Editing a nanobody against a RelE/ParE family toxin

The target is a RelE/ParE family toxin from a type II toxin-antitoxin system of Hyphomicrobiales.

Target sequence: MECRIVFHAKAEAELEQLYEDIAERASPAVAWNFVVGIRDHCLGLSTFPQRGTERVEIMPGLRIIGYRRAVSIVFAVDGERVLILGIFYAGRNITPELLEERL

Starting nanobody: DVQLVESGGGLVQPGGSLRLSCAASGFILNLQSEGWFRQAPGKEREFIGAIRLEDGSTYYAISERGRFTISRDNSKNTLYLQMNSLRPEDTAVYYCAASYFGGGFQRRPEFLDYWGQGTLVTVSS

A model of the two together, with the target as the first chain:
């Protein structure tokens, strides 16, 4: 069974901002490759949605996976859907306040 | 692997209307958005508008307000572009596109994952 991957609008915006940051610091080509890598990592959750570490201390059902030790992808499984709730630089403090409006 | 096939293009008089269709097939489960672009002779591809597949919300380029409407029939996996009050300046090849990204990425043709072959719309008296 495959889950549908759905991005919250704020996660989409975070990806866009990440692209712009890297494009400015490095190049558009480097930025695009990185952002595509994140997207593909998220799409992989379609078949393996129970990856990563469940972070019940933040919110029940919240899960986090890393990408290249640089980015944390925050998601939740909702029936046959995986909701990508946020995409943050590694080291960002992920709190309930950051995410509560996205559920 | 996704295929997009446009139809409905043709010759229309100024002031007329035309509805374009784009049938999507293949592995479409994780597409996030579908949209329309057009390309007039000698110009770059221009974003018209898109639909967010998750909730059906639509958004349009500012220049296309009021004349063009995007809709989708999810049971047929078919995207539509209803064009009204057509002008000679609307003459172009119209493309549908789909992406695993939504939001601002959909507005830039270089970030789209799949494209149709295009359908020609000619607005002429």
């Amino acid at each position: 069974m495959e889950c549908r991957i759905v991005f919250h609008a704020k996660a989409e915006a975070e990806l866009e901002q990440l692209y712009e940051d890297i494009a400015e610091r490095a190049s558009p080509a480097v930025a695009w490759n990185f952002v595509v890598g994140i997207r593909d990592h998220c799409l992989g959750l379609s078949t393996f949605p129970q990856r990563g570490t469940e972070r019940v201390e933040i919110m029940p059902g919240l899960r986090i996976i890393g990408y290249r030790r640089a980015v944390s992808i925050v998601f939740a499984v909702d029936g046959e859907r995986v909701l990508i709730l946020g995409i943050f630089y590694a080291g960002r403090n992920i709190t309930p306040e950051l995410l509560e409006e996205r559920l | 692997d996704v295929q997009l096939v446009e139809s409905g293009g043709g010759l229309v008089q100024p002031g007329g209307s035309l509805r374009l269709s784009c049938a999507a097939s293949g592995f479409i489960l994780n597409l996030q958005s579908e949209g329309w672009f057009r390309q007039a002779p000698g110009k770059e591809r221009e974003f018209i508008g898109a639909i967010r597949l998750e909730d059906g919300s639509t958004y349009y380029a500012i220049s296309e307000r009021g004349r063009f409407t995007i809709s989708r029939d999810n049971s047929k996996n078919t995207l539509y572009l209803q064009m009204n009050s057509l002008r000679p300046e609307d003459t172009a090849v119209y493309y549908c596109a789909a992406s695993y990204f939504g939001g601002g990425f959909q507005r830039r043709p270089e970030f789209l994952d799949y494209w149709g072959q295009g359908t020609l719309v000619t607005v002429s008296s």

The site spans the target's N-terminal stretch, E2 to H8, nearby R81, and a helical surface including E12, L15, E16, Y19, W32 and R39. Numbering is sequential along each chain. All structures and binding effects here are computed predictions, not experimental findings. Every edit is to the nanobody, and each mutant is built on and compared with the working design, the best so far.

1. Is the L29F, Q32D, F105D mutant a weaker or stronger partner for the target? Result: Far weaker, by prediction. No reliable pose emerges. Originally, L29 rests on target R4, Q32 hydrogen-bonds to the target's I5 backbone, and F105 lies against target L15, E16, Y19, W32 and V35. Aspartate probably suits that largely hydrophobic patch poorly.

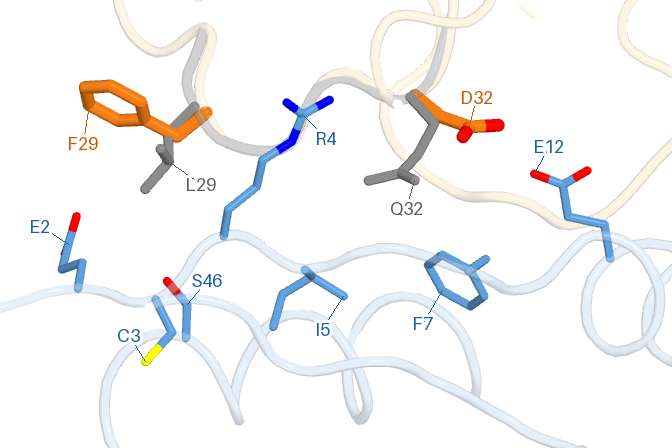
L29F and Q32D overlaid on the earlier pose near target R4, I5 and F7, with old side chains gray, new ones orange and target residues blue. The close-ups each come from a single predicted structure, whose polar contacts are dashed; only those that persist from model to model count as bonds in the text.

2. How does F27L, R52F, G102R compare with the working design in affinity? Result: It is predicted to fall short. In CDR2, R52 bonds to the target's F7 backbone and pairs with its E12; phenylalanine does neither. Position 27 also leaves target E2, and a new backbone bond from R102 to target E12 apparently cannot compensate.

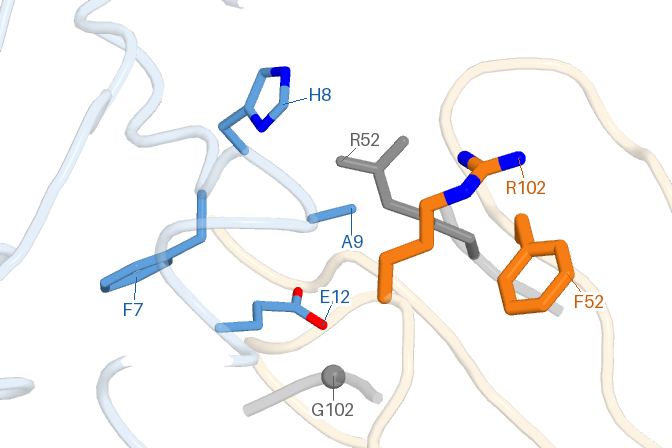
R52F and G102R beside target F7, A9 and E12.

3. What do Y100W and G102T do to the interaction? Result: They loosen it greatly in the model. In CDR3, Y100 lies against target R39 and L43, while G102 grazes target E12. Both replacements add bulk, but without a dependable pose, crowding is only a guess.

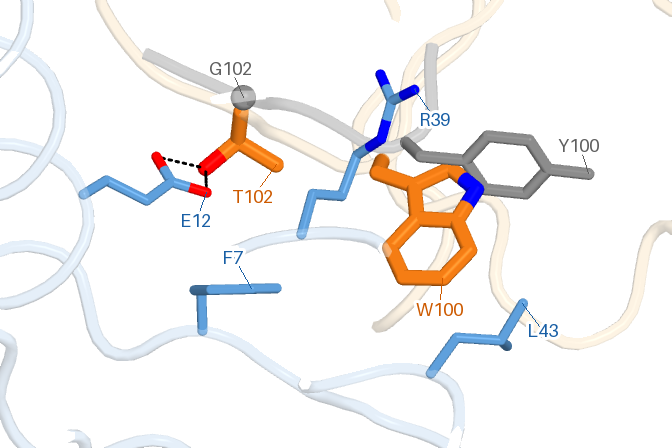
Y100W and G102T with target E12, R39 and L43.

4. Is the F101Y, F105R mutant a weaker or stronger partner? Result: Far weaker, the model suggests. Both original phenylalanines contact target L15, W32 and V35. The mutant's placement is uncertain, but bringing a hydroxyl and a charge onto this nonpolar surface is plausibly costly.

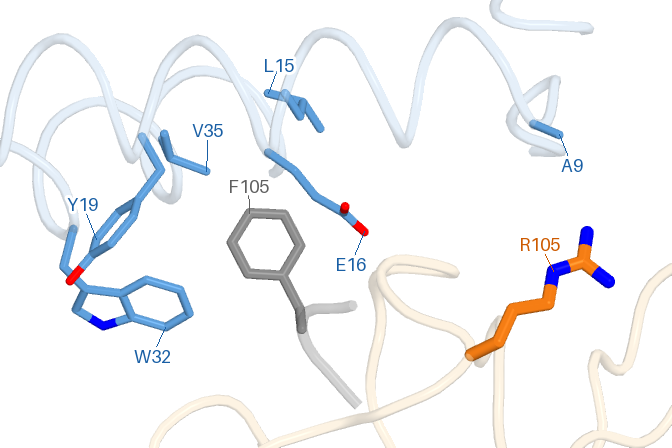
F105R overlaid on the earlier pose near target L15, Y19 and W32.

5. How does R52N, F111V compare in affinity? Result: Its predicted affinity falls far short. No convincing pose is found. Asparagine cannot reproduce R52's salt bridge to target E12, and valine probably covers target Y19 and W32 less well than the F111 ring.

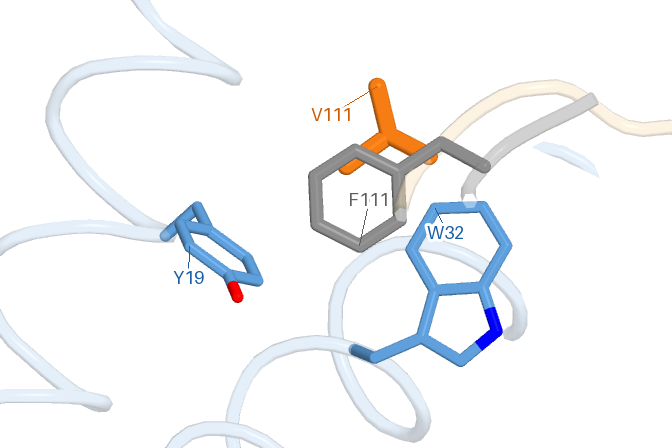
F111V beside target Y19 and W32.

6. What do R52Y, F101M and G103I do to the interaction? Result: They are predicted to loosen it. Y52 gives up the bonds to target F7 and E12, and I103 only brushes the latter. M101 keeps target L15 and R39 but trades target W32, V35 and V36 for F7. Nearby, the nanobody's F105 slips off target E16 and Y19.

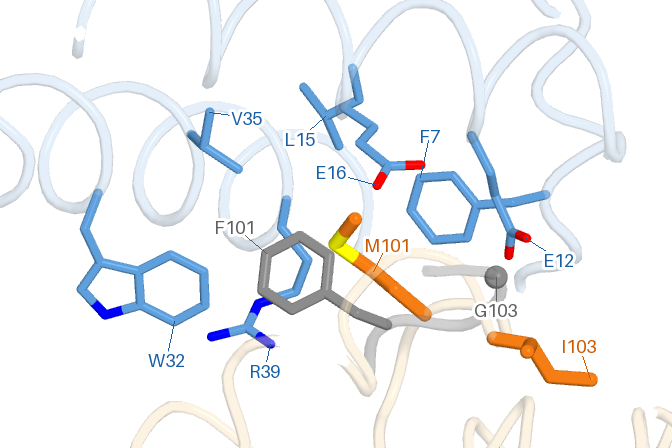
F101M and G103I with target F7, E12, L15 and R39.

7. Is the F105L, E110Q mutant a weaker or stronger partner? Result: Far stronger, by prediction, and both edits carry forward. L105 retains target L15, E16 and Y19 while releasing W32 and V35. Where E110 had no lasting contact, Q110 rests against target W32 and makes a backbone hydrogen bond with it. The nanobody's G103 also gains a backbone bond to target E12. The smaller leucine may make room for the neutral glutamine, though neither edit is tested alone.

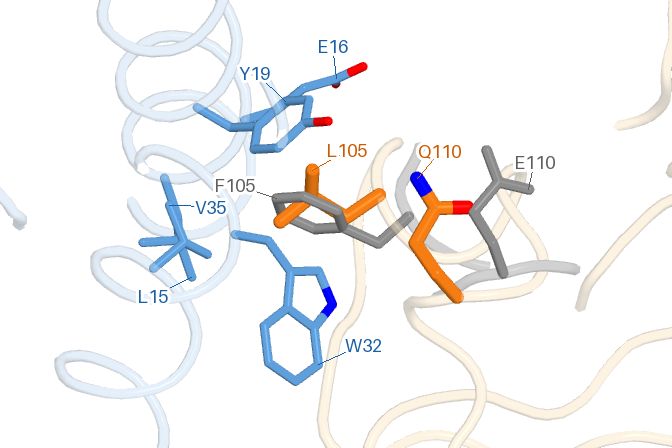
F105L and E110Q with target L15, E16, Y19 and W32.

8. How does F101Y, R108F compare with the working design? Result: It falls far short in modelled affinity. Its pose is unresolved. Tyrosine adds a hydroxyl where F101 meets target L15, V35 and V36, and phenylalanine cannot keep R108's salt bridge to target E20. Either could be responsible.

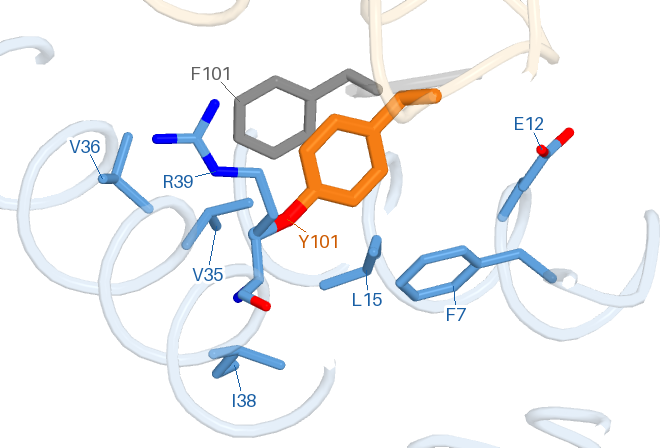
F101Y among target L15, V35, V36 and R39.

9. What do E54F, G103N and F111W do to the interaction? Result: They loosen it sharply in the model. F54 still touches target V6 but forfeits the salt bridges to target R4 and R81, and the nanobody's L29, Q32 and R52 lose strand contacts too. N103 preserves the backbone bond to target E12, while W111 leaves target Y19 for L15, E16 and V35. Extra helix contact seemingly cannot replace the hold on the strands.

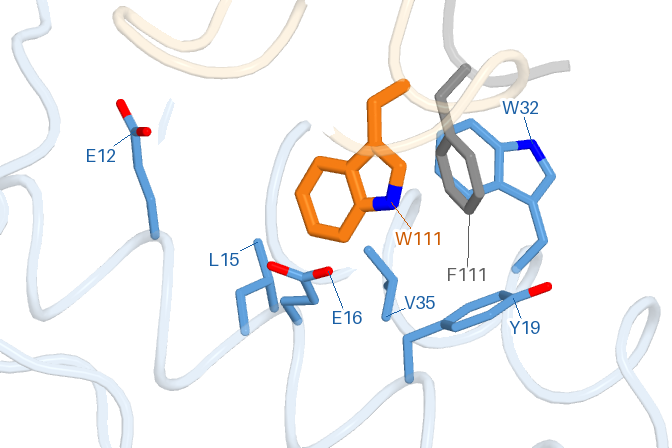
F111W with target L15, E16, Y19, W32 and V35.

10. Is the G103P, L105D, D113S mutant a weaker or stronger partner? Result: Much weaker, as computed. The pose shifts, and all the edited positions disengage: 103 from target E12, 105 from target L15, E16 and Y19, and 113 from target R39. Proline may distort the loop, and target E16 may repel the new aspartate.

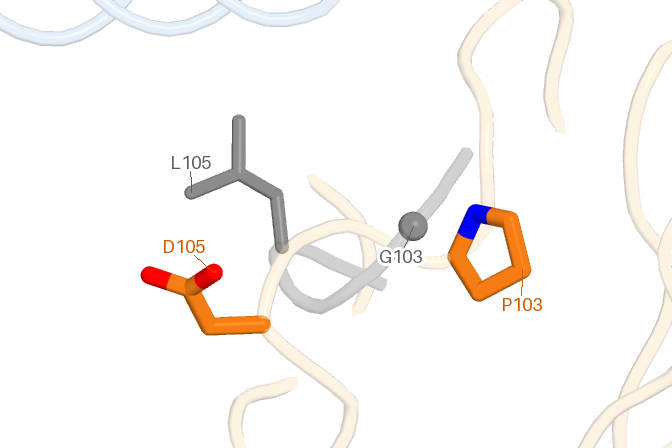
L105D and G103P, with the old binder overlaid on the new pose and no target residue near enough to draw.

11. How does F27L, G102M compare in affinity? Result: It is predicted to fall far short. M102 settles against target F7 and E12, while position 27 loses a faint touch on target E2. Elsewhere, L29 and E54 let go of target R4, and R108 of target Y19. Accommodating methionine may displace these contacts, though the size of the drop is hard to explain.

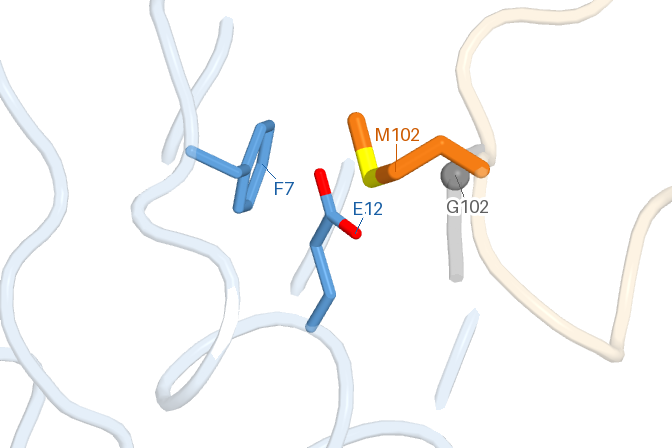
G102M beside target F7 and E12.

12. What do Q32L, Y100Q and G104S do to the interaction? Result: They are expected to loosen it greatly. No trustworthy pose remains. Leucine lacks the amide with which Q32 can bond to the target backbone at I5 and F7. Position 100 loses the ring that lay on target R39 and L43, and serine may restrict the loop near target E16.

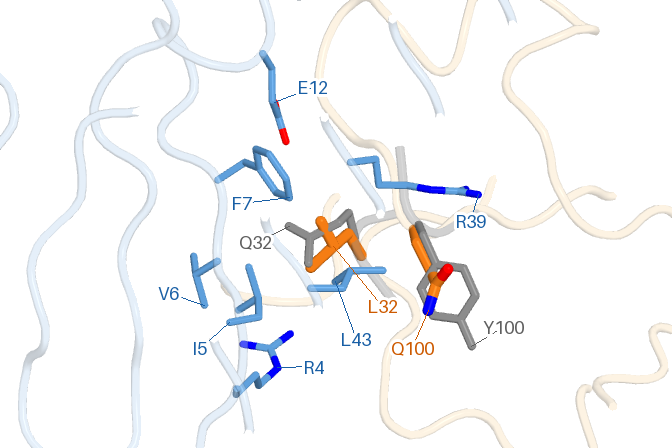
Q32L and Y100Q with target I5, F7, R39 and L43.

13. Is the F101L, L105F, Q110K mutant a weaker or stronger partner? Result: Weaker, the model suggests. L101 contacts target L15, W32 and R39, and F105 regains target W32 and V35. K110, however, only skims target W32 and loses the backbone bond, hinting that glutamine's hold there matters more than a larger residue at 105.

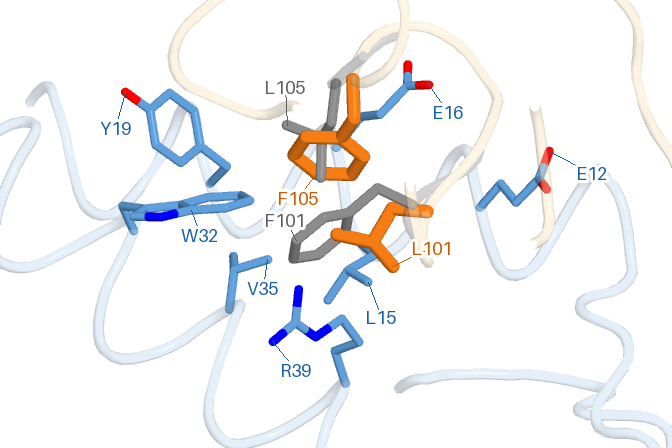
L105F and F101L with target L15, Y19, W32 and R39.

14. How does F101Y, D113E compare with the working design? Result: Its computed affinity falls far short. Glutamate keeps the charge that pairs D113 with target R39, but lengthens the side chain. Like the earlier F101Y mutants, this one cannot be placed reliably, which suggests, without isolating it, that the hydroxyl is unwelcome near target L15, V35 and V36.

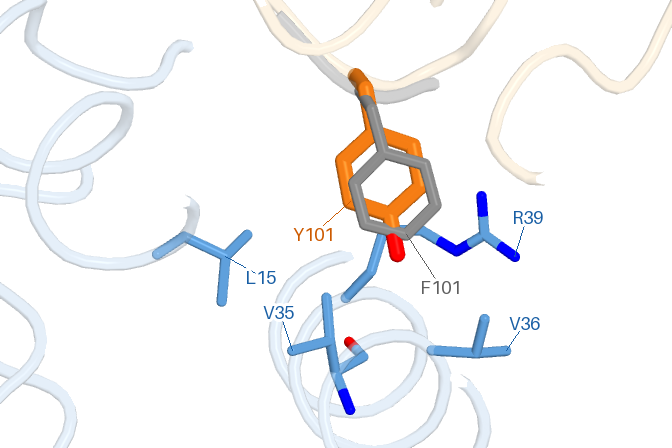
F101Y overlaid on the earlier pose near target L15, V35, V36 and R39.

15. What do L29R, F101L and Q106A do to the interaction? Result: They tighten it in the model, and all three carry forward. In CDR1, R29 keeps contact with target R4 and adds a salt bridge to target E2. L101 holds target L15 and R39 while releasing V35 and V36, and position 106 has no stable contact before or after. The nanobody's R108 gains a salt bridge to target E16, and F111 reaches target V35. The new charge pairs plausibly contribute.

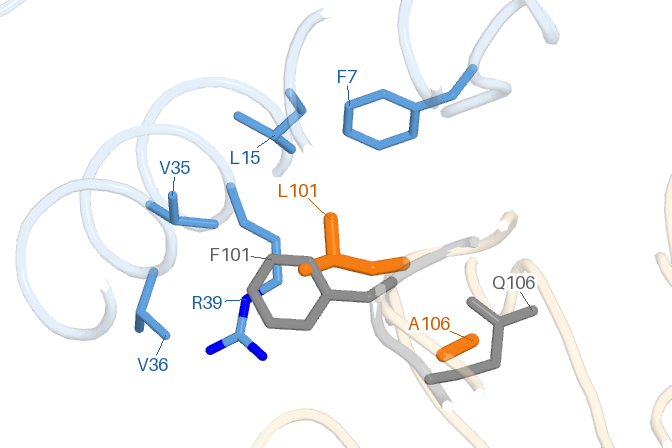
F101L and Q106A with target L15, V35, V36 and R39.

16. Is the R29K, Q32L, G103H mutant a weaker or stronger partner? Result: Far weaker, by prediction. Lysine preserves the charge facing target E2, histidine adds bulk near target E12, and leucine again removes Q32's bonding group. Losing the bonds to the target strand is a reasonable suspect, but there is no firm pose to confirm it.

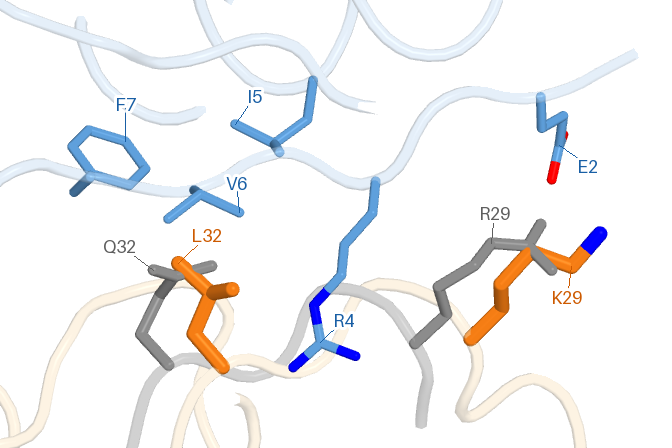
Q32L and R29K with target E2, R4, I5 and F7.

17. How does R52L, F111Y compare in affinity? Result: It is predicted to fall far short. L52 abandons target F7, A9 and E12. Y111 gains a hydrogen bond to target Y19, but neighboring Q110 loses target W32. Every mutant replacing R52 fares worse, suggesting that its reach and charge matter, although other edits always accompany the change.

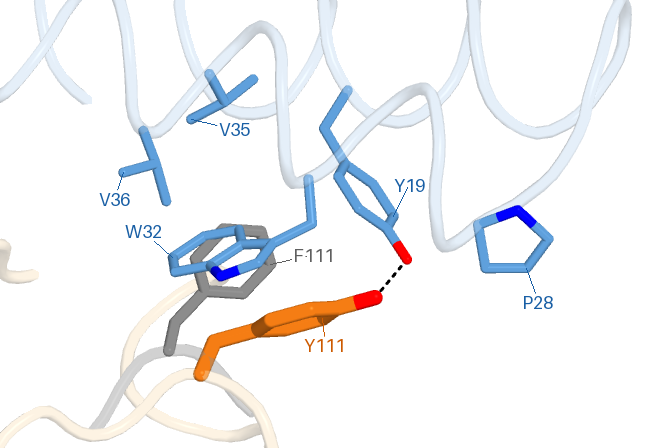
F111Y beside target Y19, W32 and V35.

18. What do Y100F, L105W and Q110G do to the interaction? Result: They loosen it greatly, as modelled. F100 keeps target R39 and L43, and W105 spreads onto target W32 and V35 while bonding to the target's E12 backbone. Yet G110 loses the bonds to target Y19 and W32, and R108 loses target E16 and Y19. Again, bulk at 105 does not appear to make up for losing Q110.

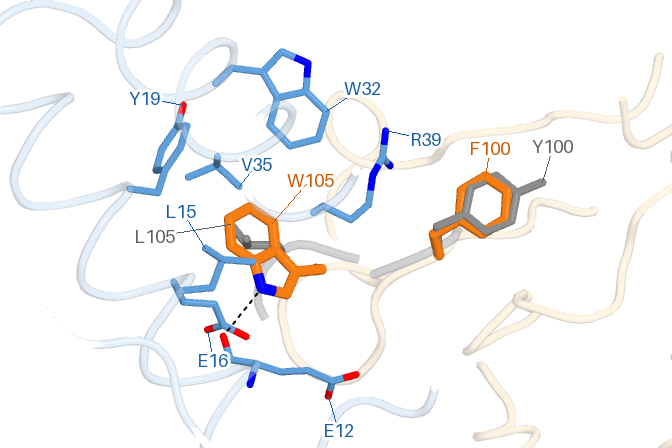
L105W and Y100F with target E12, Y19, W32, R39 and L43.

The best design overall is mutant 15, carrying L29R, F101L, F105L, Q106A and E110Q. It is predicted to bind far better than the start, with a confidently modelled interface.

Final sequence: DVQLVESGGGLVQPGGSLRLSCAASGFIRNLQSEGWFRQAPGKEREFIGAIRLEDGSTYYAISERGRFTISRDNSKNTLYLQMNSLRPEDTAVYYCAASYLGGGLARRPQFLDYWGQGTLVTVSS

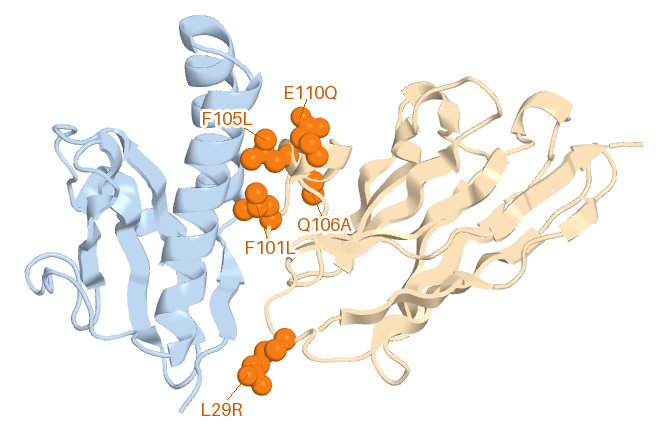
The final complex, target pale blue and nanobody pale orange, with side chains that differ from the start as orange spheres.

What does this target want from a binder? Along its N-terminal stretch, the predictions favor polar side chains: nanobody N30, Q32 and R52 bond to the target backbone at I5 and F7. They also favor complementary charges, with R29 facing target E2, R52 facing target E12, E54 facing target R4 and R81, R108 facing target E16 and E20, and D113 facing target R39.

On the helices, they favor aromatic rings at nanobody positions 100 and 111, leucine or phenylalanine at 101, and leucine at 105 paired with glutamine at 110. They disfavor tyrosine at 101, charge at 105, replacing the glycines at 102 to 104, and trading polar anchors for hydrophobic side chains. Because every mutant combines edits, these single-position preferences remain inferences.